# Side-chain changes in an antibody Fv modelled against a DUF7793 protein

## The starting design

The starting design is an antibody Fv that sits on a mostly helical patch of its target, a DUF7793 domain-containing protein from Flavobacteriaceae. All structures and effects on binding described here come from computation, and none has been measured.

Target sequence: MKAENAYASFEIKEGVLFFIYKEGIDIDLATARKIVSFRLNYQKGKKYPVLCNVNGIRSIDVNARRFLATEGSVLIKAVALVSDTPLSLILSEIFIKGNSPTVPARVCINEKEGMDYLSEFL

Starting heavy and light chains: VH: EVQLVQSGAEVKKPGSSVKVSCKASGYTFTSGTISWVRQAPGQGLEWMGEIMLANGDTYYAQKFQGRVTITADESTSTAYMELSSLRSEDTAVYYCARSKRYLGALEYWGQGTLVTVSS VL: NFMLTQPHSVSESPGKTVTISCTRSSGNIGDLYVQWYQQRPGSAPTTVIYRDDERPSGVPDRFSGSIDSSSNSASLTISGLKTEDEADYYCQSVDETTVERVFGGGTKLTVL

Residues are numbered sequentially along each chain. Heavy M52, A54 and Y59 in CDR-H2 together cover target P86, L89 and I109. In CDR-H3, heavy Y102 rests on target L89, and heavy R101 lies near another positive residue, target R106.

Light E96 and V99 in CDR-L3 meet target I90 and P86, respectively, while light L32 in CDR-L1 lies against target E93 and I94. Target K97 touches light Y33, hydrogen-bonds to the backbone of light G30 and L32, and forms a salt bridge with light D52 in CDR-L2. This design is the initial running best.

## The heavy-chain loops and CDR-L1

Heavy R101→Y is predicted to be harmful. Tyrosine removes the positive charge near target R106, which might be expected to relieve repulsion, yet the mutant cannot be placed reliably on the target. The starting contacts do not explain this result, and arginine stays.

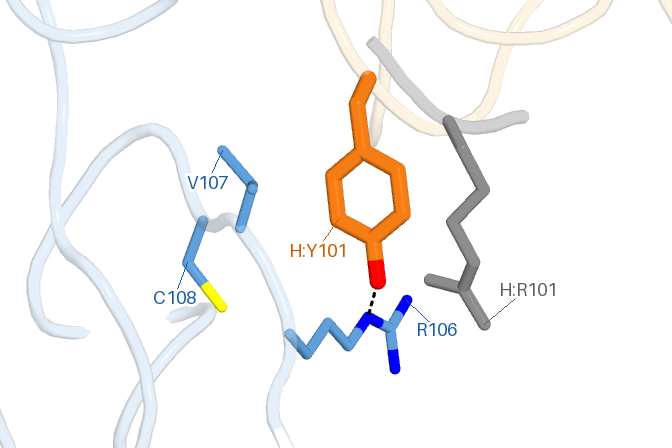
Heavy R101→Y beside target R106, V107 and C108, with the old side chain in gray, the new one in orange and target residues in blue. In every panel, a dashed line is a polar contact in that particular model; the text counts only contacts that most of the models share.

With light Y33→S, the modelled interaction gets weaker. The tyrosine lies against target K97, whereas the serine mutant has no dependable placement. A ring offers a broad surface to the long lysine side chain, and serine is probably too small to replace it.

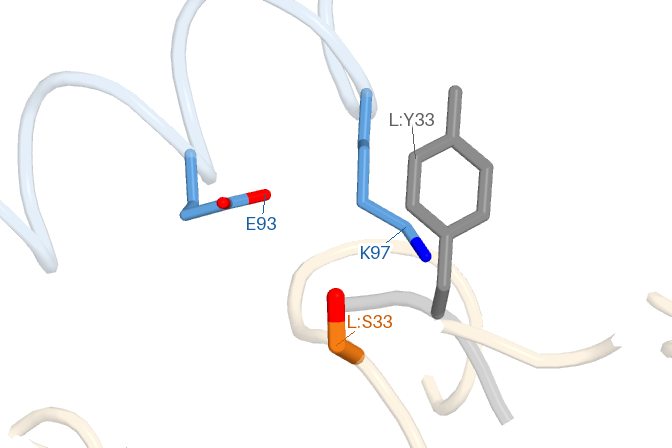
Light Y33→S, shown with target E93 and K97.

Predicted binding is reduced by heavy N55→Y in CDR-H2. The asparagine only grazes target D84 and I109, and the way the tyrosine mutant sits is uncertain. A bulky ring may be hard to accommodate here, although such faint contacts establish no cause.

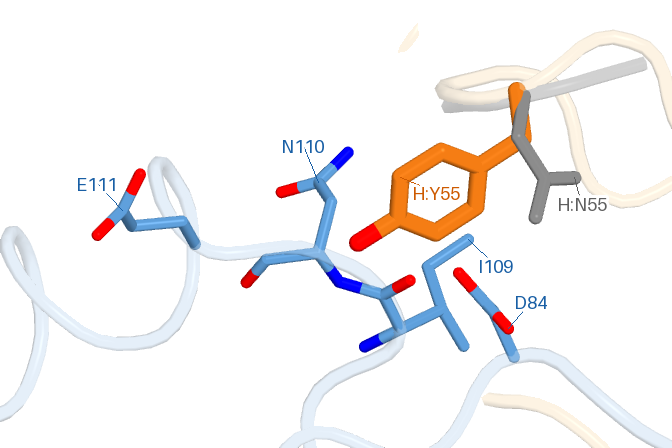
Heavy N55→Y, overlaid on the earlier design's pose, near target D84, I109, N110 and E111.

Light Y33→F makes the modelled interface deteriorate. Phenylalanine keeps an aromatic ring that could lie against target K97, but no convincing complex emerges. Since serine also falls short, both the ring and the hydroxyl of tyrosine may matter, though the contacts show no specific partner for that hydroxyl.

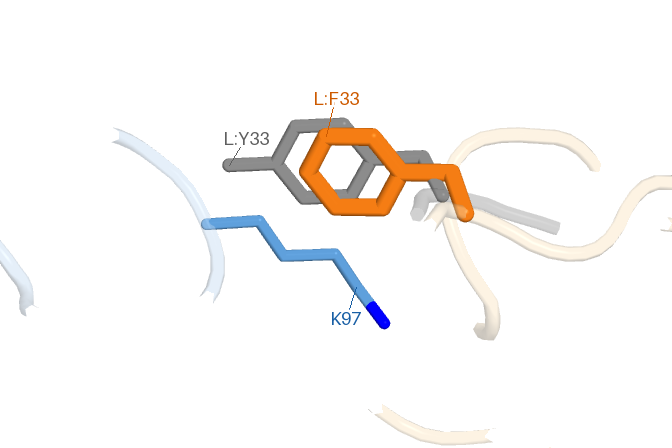
Light Y33→F next to target K97.

When light L32→D is introduced, predicted binding is reduced. Leucine contacts target E93 and I94 while its backbone hydrogen-bonds to target K97; the mutant's contacts cannot be assigned with confidence. Aspartate plausibly suits this spot poorly because it offers less nonpolar surface and brings a negative charge toward target E93.

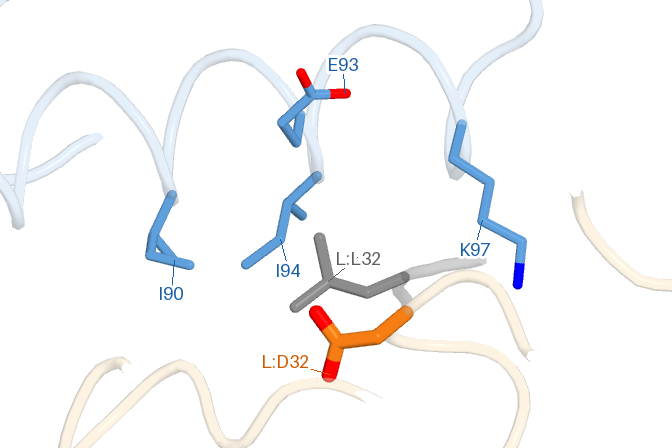
Light L32→D, overlaid on the earlier design's pose, with target I90, E93, I94 and K97.

The light Y33→T mutation is predicted to be harmful. It removes the ring that meets target K97 and leaves the Fv without a well-defined position. Threonine, like serine, supplies a hydroxyl on a short side chain, which supports the inference that the whole tyrosine is needed. The starting design remains the running best.

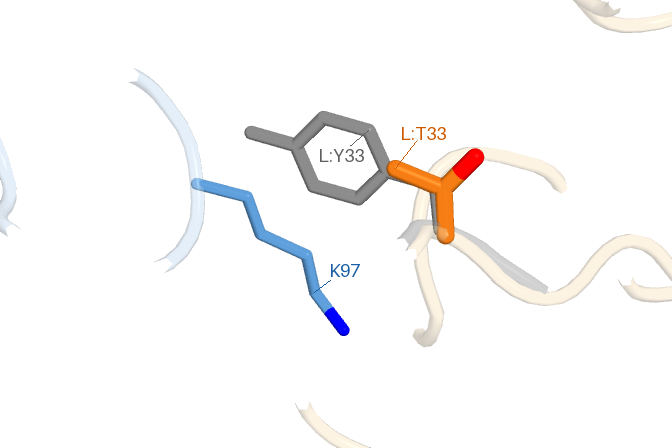
Light Y33→T, overlaid on the earlier design's pose, beside target K97.

## The target surface from D84 to I94

With heavy Y102→W, the modelled interface improves. Tyrosine touches only target L89. Tryptophan keeps that contact, extends over target T85 and P86, and hydrogen-bonds to the backbone of target D84. Its larger ring system and indole NH appear well suited to this junction of loop and helix.

Changes elsewhere may also contribute. Heavy L103 and light V94 now reach target I90, light Y33 meets target E93, and heavy R101 is no longer close to target R106. The mutant becomes the running best.

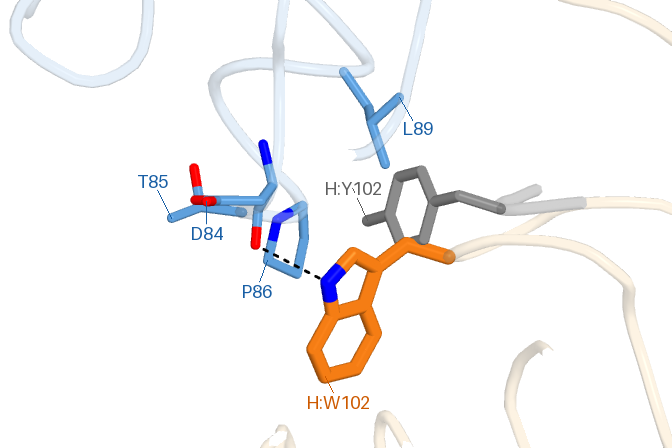
Heavy Y102→W, with the old binder overlaid on the new pose, among target D84, T85, P86 and L89.

Light V94→L in CDR-L3 is predicted to be helpful. Both side chains rest against target I90, but in the mutant light V99 also reaches target L87. The longer leucine may fill the space better and settle the loop against this nonpolar surface. It joins heavy W102 in the running best.

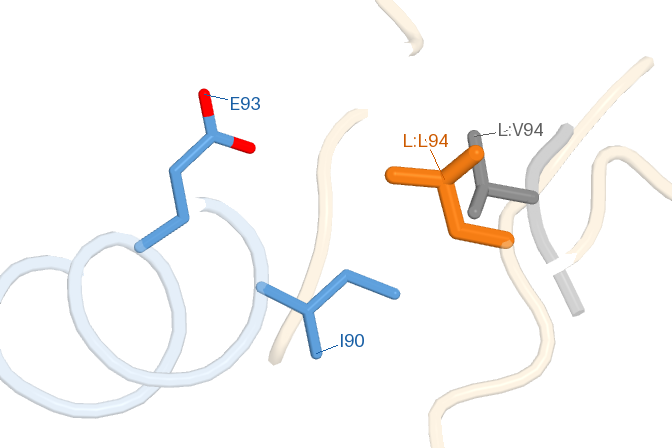
Light V94→L, shown with target I90 and E93.

The modelled interaction gets much weaker with light E96→W. In the running best, the glutamate lies against target I94, while the tryptophan mutant yields no trustworthy arrangement. A nonpolar neighbour does not guarantee that a large ring will fit. Excess bulk or loss of the charge could be responsible.

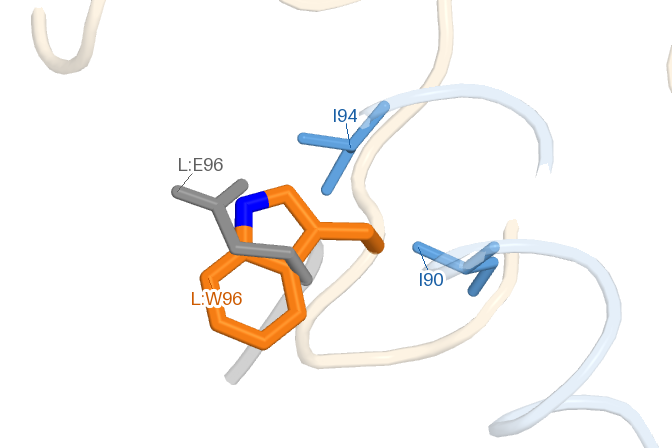
Light E96→W near target I90 and I94.

After light L32→Q, predicted binding is greatly reduced. Leucine at this stage covers target I90 and I94 and retains its backbone hydrogen bond to target K97. The glutamine mutant cannot be positioned with any certainty. Because neutral glutamine and charged aspartate both fare poorly, loss of hydrophobic packing is a likelier common cause than charge repulsion alone.

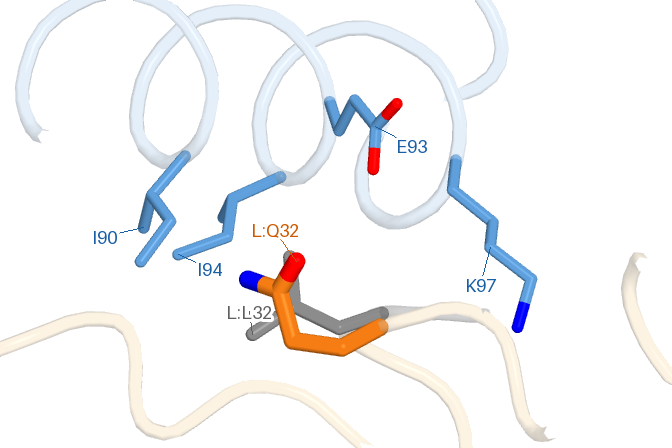
Light L32→Q, overlaid on the earlier design's pose, with target I90, E93, I94 and K97.

The modelled interface deteriorates with heavy W102→L. Tryptophan in the running best covers target T85 and P86 and hydrogen-bonds to the backbone of target D84. Leucine touches target P86 and L89 but cannot donate that bond, and light V99 loses its contact with target L87. Taken with the tyrosine comparison, this suggests that the position rewards the shape and hydrogen-bond geometry of indole beyond simple hydrophobicity.

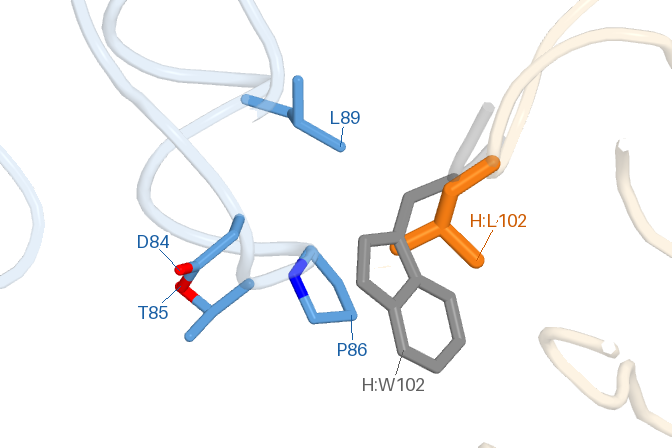
Heavy W102→L beside target D84, T85, P86 and L89.

Light D31→E in CDR-L1 leaves predicted binding essentially unchanged. Either residue touches target I94, and both carry a negative charge, so the extra methylene seems to add little. The running best keeps aspartate.

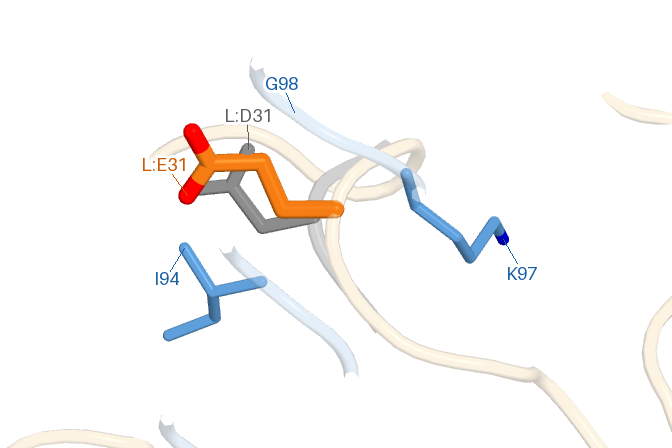
Light D31→E, shown with target I94, K97 and G98.

## Around target D84 and K97

With heavy M52→K, the modelled interaction gets stronger. Although methionine touches target L89 and I109 in the starting design, it has no consistent partner in the running best. Lysine lies against target D84 and forms a salt bridge with it. The gain probably comes from giving a similarly long, flexible side chain a charge that complements this loop residue. The mutation is carried forward.

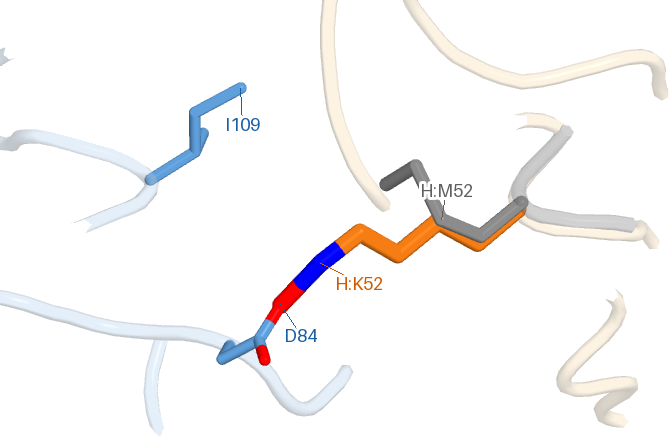
Heavy M52→K near target D84 and I109.

Light D52→T is predicted to be harmful. Aspartate forms a salt bridge with target K97, whereas neutral threonine hardly reaches it. The backbone hydrogen bonds of light G30 and L32 with that lysine also disappear, suggesting that the salt bridge holds it in place for its other partners. Aspartate is retained.

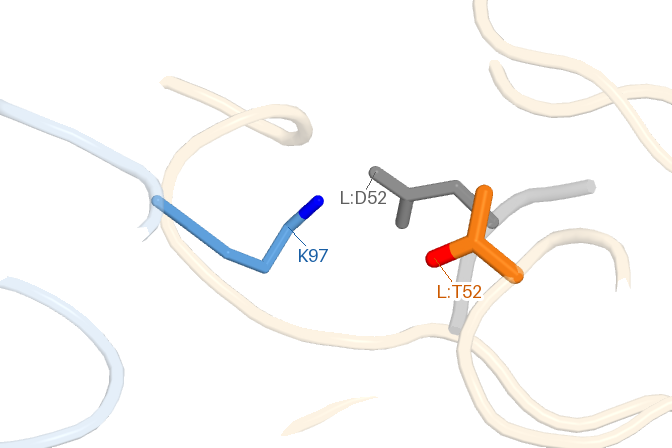
Light D52→T next to target K97.

## The whole interface

The best design overall combines heavy Y102→W, light V94→L and heavy M52→K. Its predicted binding is greatly improved over the start, although confidence in the modelled interface is moderate.

Final heavy and light chains: VH: EVQLVQSGAEVKKPGSSVKVSCKASGYTFTSGTISWVRQAPGQGLEWMGEIKLANGDTYYAQKFQGRVTITADESTSTAYMELSSLRSEDTAVYYCARSKRWLGALEYWGQGTLVTVSS VL: NFMLTQPHSVSESPGKTVTISCTRSSGNIGDLYVQWYQQRPGSAPTTVIYRDDERPSGVPDRFSGSIDSSSNSASLTISGLKTEDEADYYCQSLDETTVERVFGGGTKLTVL

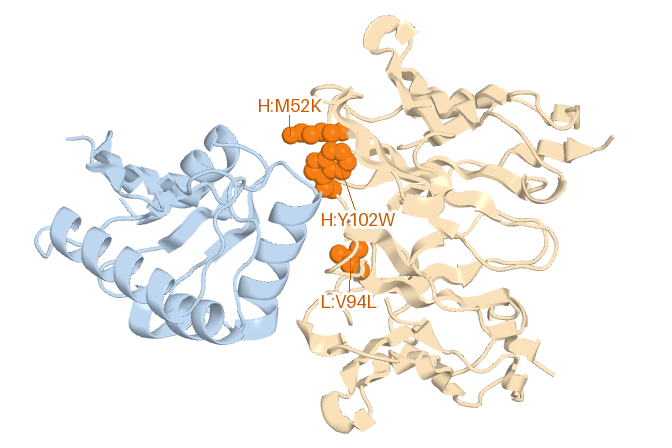
The whole final complex, with the target in pale blue, the binder in pale orange and side chains that differ from the start as orange spheres.

The predictions favor a binder that covers the target's nonpolar helical residues and supplies opposite charges to target D84 and K97. Near target D84, they prefer a positive lysine at heavy 52 for the salt bridge, and tryptophan at heavy 102 to bond to the backbone and cover target T85 and P86. Arginine is preferred to tyrosine at heavy 101, where in the final model it touches target L89 and I109 and hydrogen-bonds to the backbone of target V107.

Across target P86, L87, I90 and I94, the predictions favor leucine at light 32 and 94, with further packing from heavy Y59, heavy L103 and light V99. At target K97, they favor an acidic residue at light 52 and tyrosine at light 33, alongside the backbone hydrogen bonds of CDR-L1.

They weigh against polar replacements for light L32, smaller residues at light 33 or heavy 102, large aromatic rings at heavy 55 or light 96, and removal of the negative charge at light 52.